The target was a YCII-related domain protein from Actinomycetes, possibly a single domain of a longer chain. Its site was a surface of helices, strands and loops, and the binder was a nanobody of 114 residues.

Target sequence: MKYLLIMHMDPALWESLAAERQQEVFDGHDTFQEVIRESGEMVVTKALDFPVNTVTVKVRNGAVETAQGPYVPHESFLCGYYVVDVPSKERAVELAALIPDAKLTAVEVREVIHEAGAVV

Starting nanobody: QVQLVESGGGLVQVGGSLRLSCVVSGSIFIIRNVGWYRQAPGKRREMVADISPFGGTKYAGSVKGRFTISRDNAKKTSYLQMNNVKPEDTGVYYCRLASFSSYWGQGTQVTVSS

Predicted structure:
Amino acid sequence: MKYLLIMHMDPALWESLAAERQQEVFDGHDTFQEVIRESGEMVVTKALDFPVNTVTVKVRNGAVETAQGPYVPHESFLCGYYVVDVPSKERAVELAALIPDAKLTAVEVREVIHEAGAVV
Amino acid sequence: QVQLVESGGGLVQVGGSLRLSCVVSGSIFIIRNVGWYRQAPGKRREMVADISPFGGTKYAGSVKGRFTISRDNAKKTSYLQMNNVKPEDTGVYYCRLASFSSYWGQGTQVTVSS
């Protein structure tokens, strides 16, 4: 069973952290990656650019419209995710709890219900 | 593969100025903190300055008011402006990109002469 473990960035919270706390986040991600590589549960991880660099695209009456910024602006935002392949939802929740972001903001655990793909 | 290359080190007189650069090969630079660290002979590597992707800066007490960290996202480069340098600032300076696996440069030597 595959799950997305979805991480969120809160810039105001991040800026409020002492340097030691910020360092713990970086080290915790290194540790977490070792855990899931050694267990064979890691599928992929992606980090995304920030919302200020997002282009939102709509099509209305056959016309393409573009706007700078995210569709739904918010103080915190999706900044990255892990895809894990695990035997159960309980294991996915256990893994999410090891991600440093779970202590700061939150990690969403969302099942991959369907996969279809070309070359990716 | 992320690579970090420091430059701008060398000999500088006490009270002088020097600007270090760290060029990062990879767009992950844009979304991560960049730190500058130094290691004096016989001492442990210590944090000197850090800059977040949002522009927040932090400094070691020993360099605050004398050093300025900055970043240029278009060039994927961090700068450390060292002003009013002291003999205690002598050492190898390293840049670090905070990531899932922390990335370090090879270092650039700074020598402060009296």

Numbering runs sequentially along each chain, with no antibody scheme applied. At the start, the nanobody's CDR1 and CDR2 met the target's M9, P11, F50 and the stretch from W14 to Q22, while CDR3 lay along its helical residues from Q23 to Q33. Every structure and every effect on binding here was a computational judgment of a modelled interface, and none was measured. Each step made one or two swaps in the incumbent, the best design up to that point.

The first step was S52R in CDR2, where the serine hydrogen-bonded to the target's E15. The variant was predicted to bind far more weakly than the incumbent, the starting design. It could not be placed reliably on the target. Arginine can pair with glutamate, but it was probably too long for a spot where a short hydroxyl already reached.

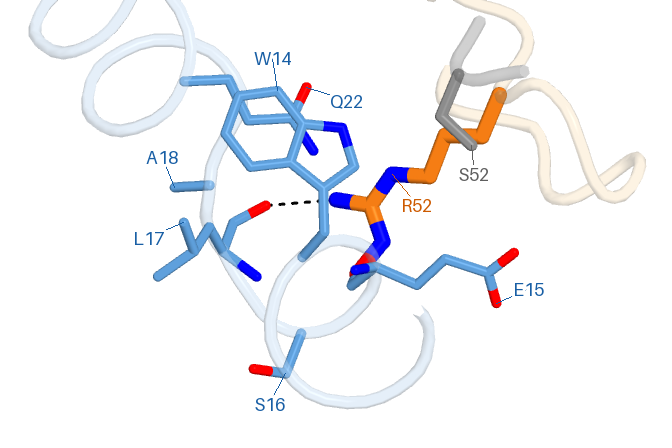
S52R beside the target's W14, E15 and Q22, with the old side chain gray, the new one orange and target residues blue. Only one of the repeated predictions is pictured each time, with dashes for its possible hydrogen bonds; the text goes by what most predictions agree on, which may be fewer bonds.

The next step combined D50N and G56M in CDR2. The binder's D50 grazed the target's Q22, and the backbone of G56 hydrogen-bonded to the target's E15. Modelled binding was greatly diminished by the pair. No dependable pose emerged, and the loss could not be assigned to either swap.

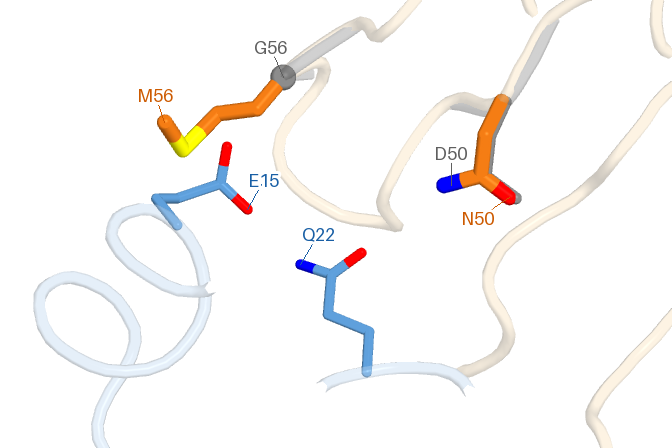
D50N and G56M laid onto the earlier pose, with the target's E15 and Q22.

G56L then changed that glycine alone, the residue whose backbone met the target's E15. It seemed to leave predicted affinity far lower. Placement was again uncertain. Glycine allows close approach and unusual backbone angles, so a large side chain here may have crowded the target or bent the loop, which would fit the methionine result too.

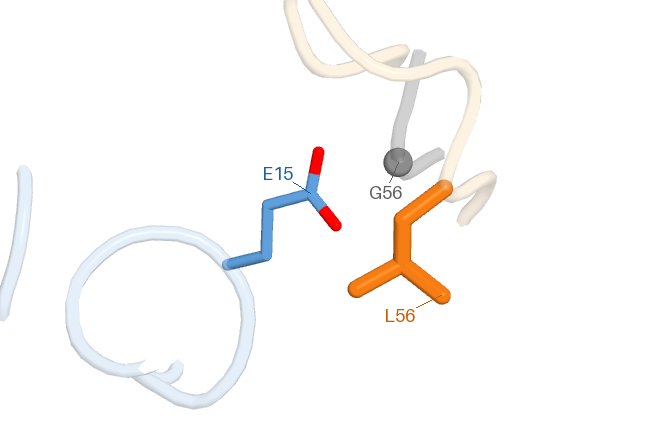
G56L with the target's E15.

In CDR1, N33R replaced an asparagine that rested against the target's W14 and hydrogen-bonded to both W14 and Q22. What the swap produced was much weaker computed binding. With no trustworthy pose to inspect, the likely explanation was that a long, charged chain could not reproduce the short amide's bonds.

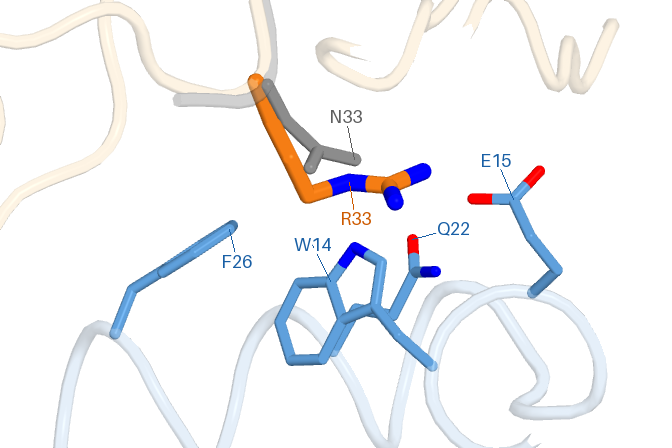
N33R laid onto the earlier pose, with the target's W14, E15, Q22 and F26.

D50Y and P53K came together in CDR2. The aspartate had only brushed the target's Q22, while the proline lay against the target's F50. This variant was expected to bind much more weakly than the incumbent. Its position on the target was unresolved. Added bulk at 50 or a flexible, charged residue in place of the proline could each have been responsible.

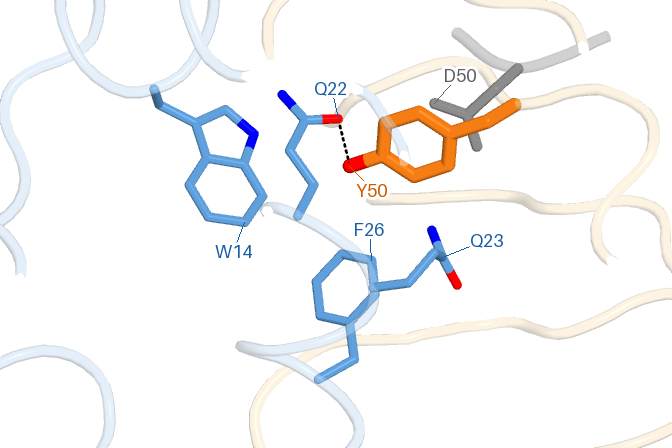
D50Y with the target's W14, Q22, Q23 and F26.

Another step paired I31F in CDR1 with F54V in CDR2. Both old residues touched the target's F50, and the binder's F54 also contacted its M9, P11, W14 and E15. Predicted binding was sharply reduced. No convincing complex formed. Valine probably covered too little of this largely hydrophobic patch, though the larger residue at 31 may also have mattered.

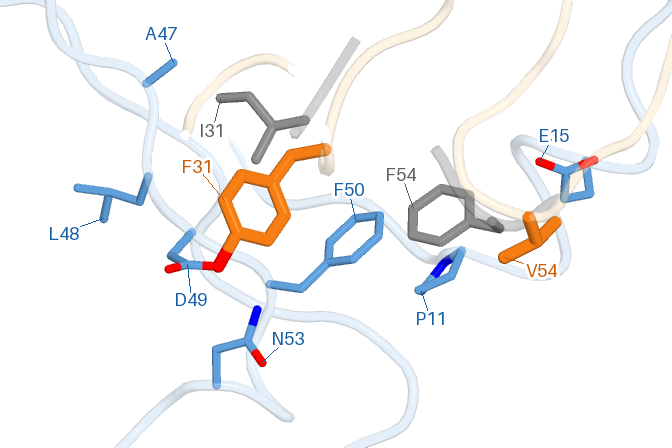
I31F and F54V with the target's P11, E15, A47 and F50.

I31W changed only the isoleucine next to the target's F50. It appeared to leave modelled affinity much lower. The variant had no reliable pose, suggesting that a large aromatic ring did not fit there. The starting design remained the incumbent.

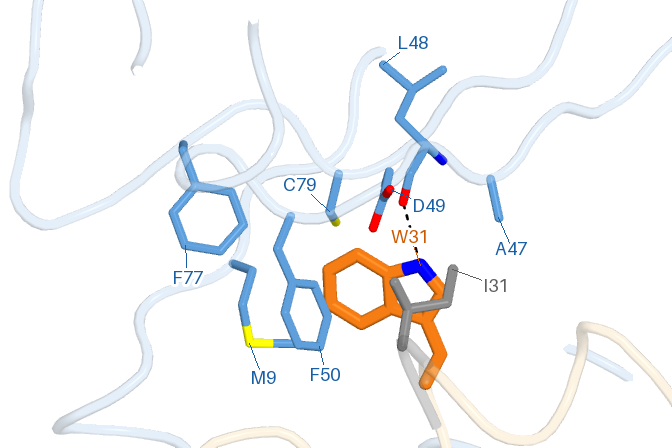
I31W with the target's M9, A47, F50 and F77.

In CDR3, F100K replaced a ring that lay against the target's H29 and Q33. The swap gave weaker predicted binding. The lysine formed a salt bridge with the target's E34 and met D27 and D30 through packing and backbone hydrogen bonds. The binder's R32 and S99 also gained polar contacts, but I31 lost the target's F50, F54 lost E15, and K58 lost A19. The new charge pairs apparently did not repay the packing lost elsewhere.

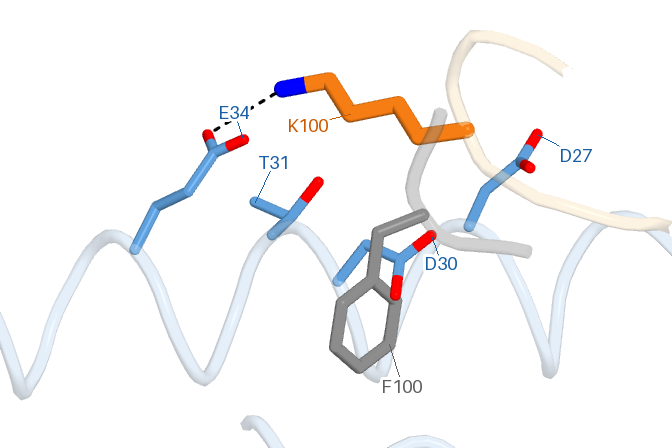
F100K with the target's D27, D30, T31 and E34, the old binder laid onto the new pose.

R96K, also in CDR3, replaced an arginine that hydrogen-bonded to the target's Q23 and formed a salt bridge with its D27. The variant was predicted to bind more strongly than the incumbent and took its place. Lysine kept the Q23 bond without the salt bridge, while the binder's F100 reached the target's F26 and S102 bonded to Q23. The binder's G56 lost its bond to E15, and K58 its contact with A19. The smaller charged group may have let CDR3 settle against the helix, though the contacts did not clearly explain the gain.

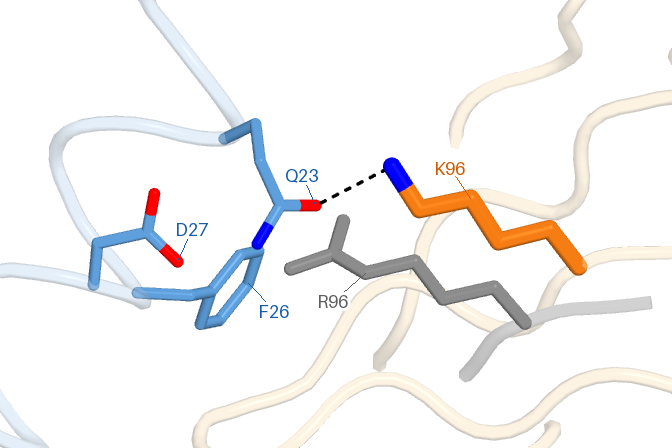
R96K with the target's Q23, F26 and D27.

A98M and F100L followed on that background. The binder's A98 touched the target's F26, and F100 touched F26, H29 and Q33. Computed binding was enhanced, and both swaps were carried forward. Methionine spread across the target's Q22, Q23 and F26, while leucine kept F26 and H29. The two aliphatic chains may have fitted around the F26 ring better, but neither could be credited alone.

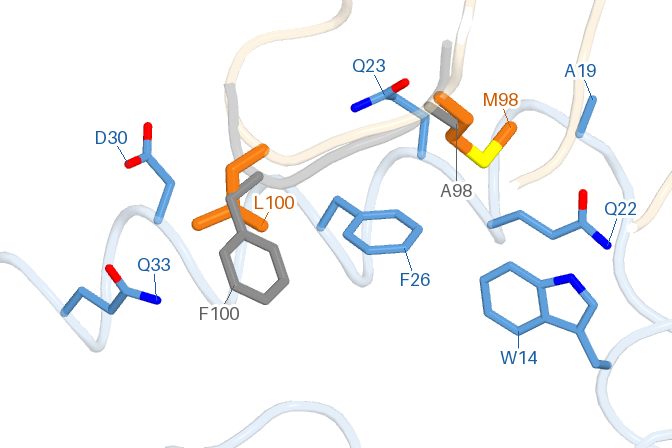
A98M and F100L with the target's Q22, Q23, F26 and Q33.

Back in CDR2, F54L was combined with K58R. The binder's F54 now contacted the target's M9, P11, W14, E15, F50 and F77. Its K58 lay against the target's A18 and hydrogen-bonded to the backbone of E15 and L17. The pair seemed to leave predicted affinity far lower. No pose could be trusted. As with valine, losing the broad ring at 54 was a plausible cause, but the arginine could not be excluded.

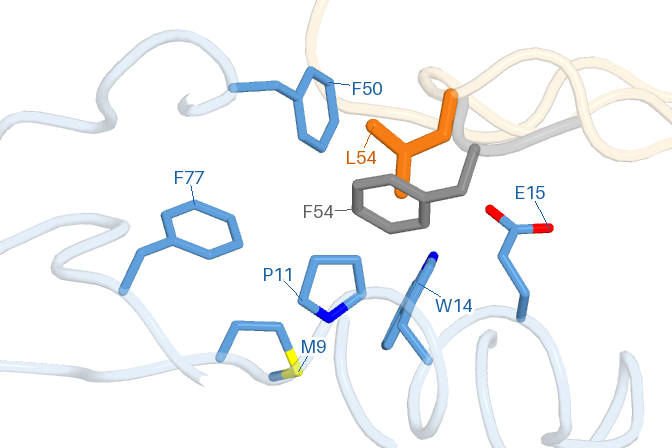
F54L with the target's M9, P11, W14, E15, F50 and F77.

R32A shortened a CDR1 side chain that leaned on the target's F26. What it produced was tighter modelled binding, and the variant became the incumbent. Alanine made no steady contact itself. However, the binder's I31 gained the target's A47, N33 gained F26, and K58 regained A19, while K96 lost its Q23 bond and M98 left Q22 and Q23. Removing a bulky, charged chain probably let its neighbours sit closer.

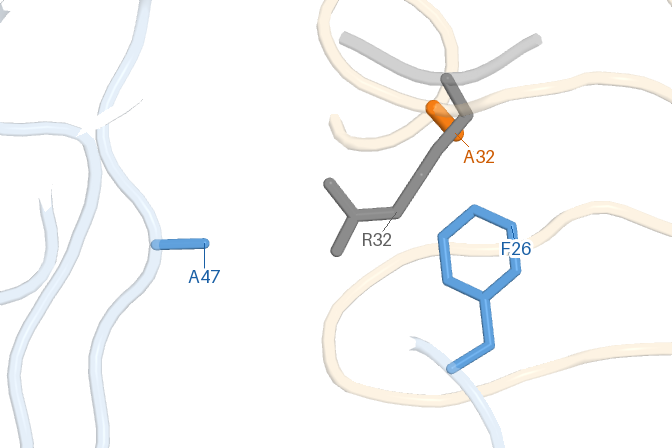
R32A with the target's F26 and A47.

I30T altered a CDR1 residue that only skimmed the target's D49, F50 and N53. The variant was expected to bind about as well as the incumbent, which was kept. Threonine still brushed the target's D49 and F50, so this edge position probably contributed little with either side chain.

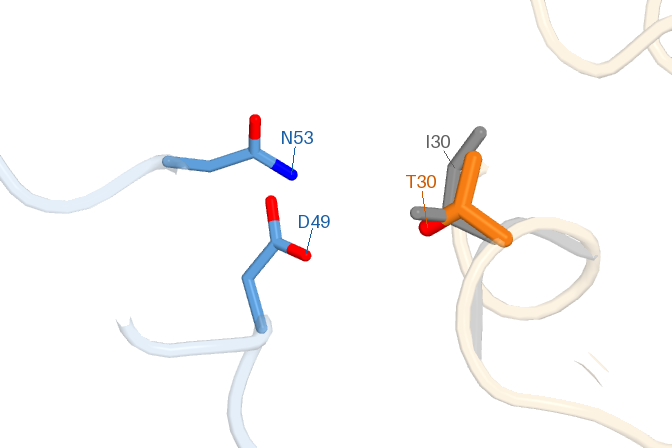
I30T with the target's D49 and N53.

S99P and L100P were made together in CDR3. The serine had grazed the target's F26. The leucine by now nestled against the target's M7, H29, T45 and A47, with a backbone hydrogen bond to Q33. Predicted binding was greatly diminished. The binder's P99 rested on F26, but P100 held no steady contact and I31 lost A47, despite bonds gained from K96 to Q23 and from S101 to D30. Adjacent prolines probably forced the loop out of shape, and proline has neither leucine's reach nor a backbone NH.

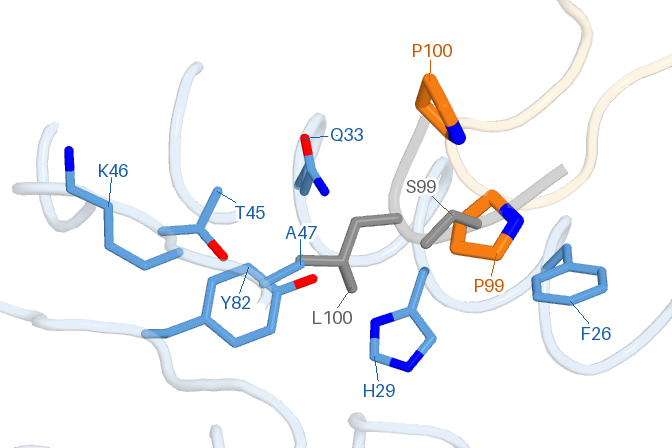
S99P and L100P with the target's F26, H29, Q33, T45 and A47.

N33W replaced the asparagine that bonded to the target's W14 and Q22 and now lay against both W14 and F26. It appeared to leave computed affinity much lower. Tryptophan touched the target's M9, W14 and F26 but made neither hydrogen bond. The binder's S101 gained a bond to Q33, while F54 lost W14, K58 lost A18, and G56 lost the E15 bond it had recovered. The ring seemed to displace CDR2, and together with the arginine result this pointed to a need for a small polar residue.

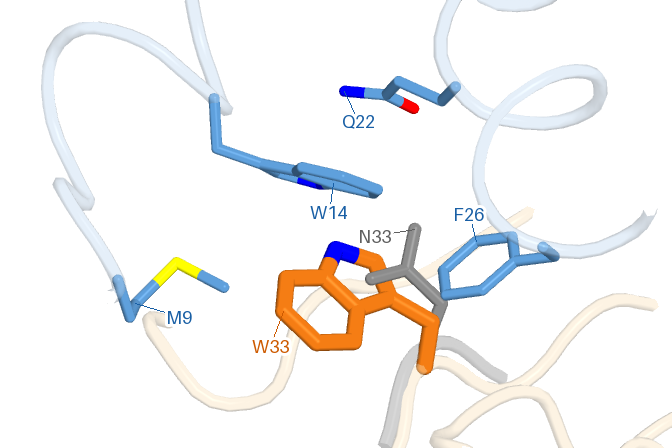
N33W with the target's M9, W14, Q22 and F26.

I31M replaced the isoleucine that now contacted the target's A47 and F50. The result was weaker predicted binding. Methionine kept F50 but lost A47. Taken with the aromatic swaps, this suggested that a compact, branched chain filled the space best.

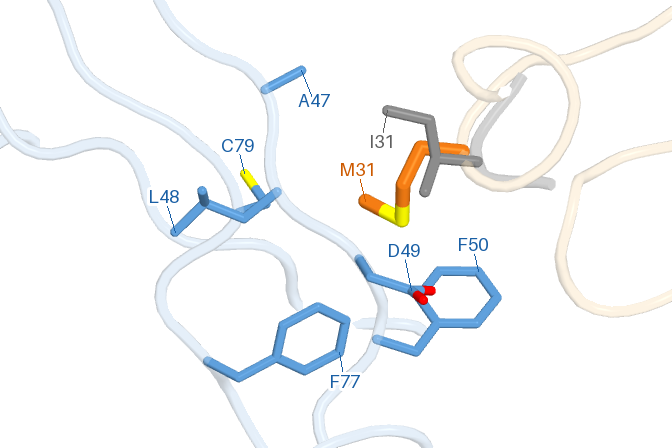
I31M with the target's A47, F50 and F77.

The best design overall carried R32A, R96K, A98M and F100L. It was predicted to bind far better than the start, with a confidently modelled interface.

Final nanobody: QVQLVESGGGLVQVGGSLRLSCVVSGSIFIIANVGWYRQAPGKRREMVADISPFGGTKYAGSVKGRFTISRDNAKKTSYLQMNNVKPEDTGVYYCKLMSLSSYWGQGTQVTVSS

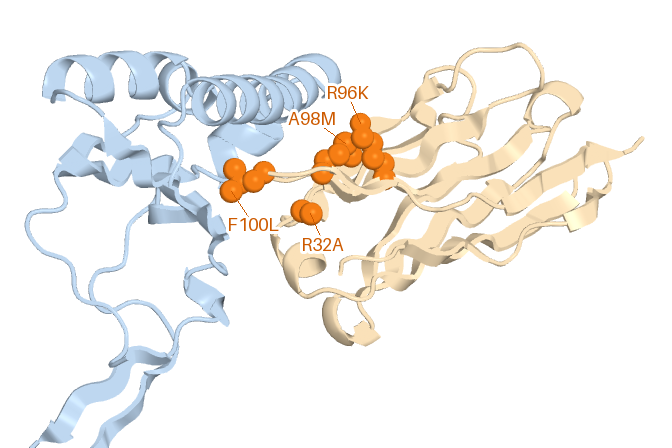
The whole final complex, with the target pale blue, the binder pale orange and side chains that differ from the start as orange spheres.

The predictions favored a binder that covered the target's hydrophobic surface with closely fitted side chains. That meant isoleucine at 31 against the target's A47 and F50, proline at 53 against F50, and the ring of F54 over M9, P11, W14, F50 and F77, although 53 and 54 were changed only in pairs. In CDR3, the favored combination was methionine at 98 on the target's F26 and leucine at 100 against M7, H29, T45 and A47. Polar contacts came from the binder's small N33, bonding to W14 and Q22, from S52 and G56 at E15, and from K58 at the L17 backbone.

Alanine at 32 and lysine at 96 were preferred to arginine, and position 30 tolerated threonine. The changes to avoid were large side chains at 33, 52 or 56, aromatics or methionine at 31, lysine at 100, and paired prolines at 99 and 100. Extra salt bridges to the target's acidic helix were no guide to better predicted binding.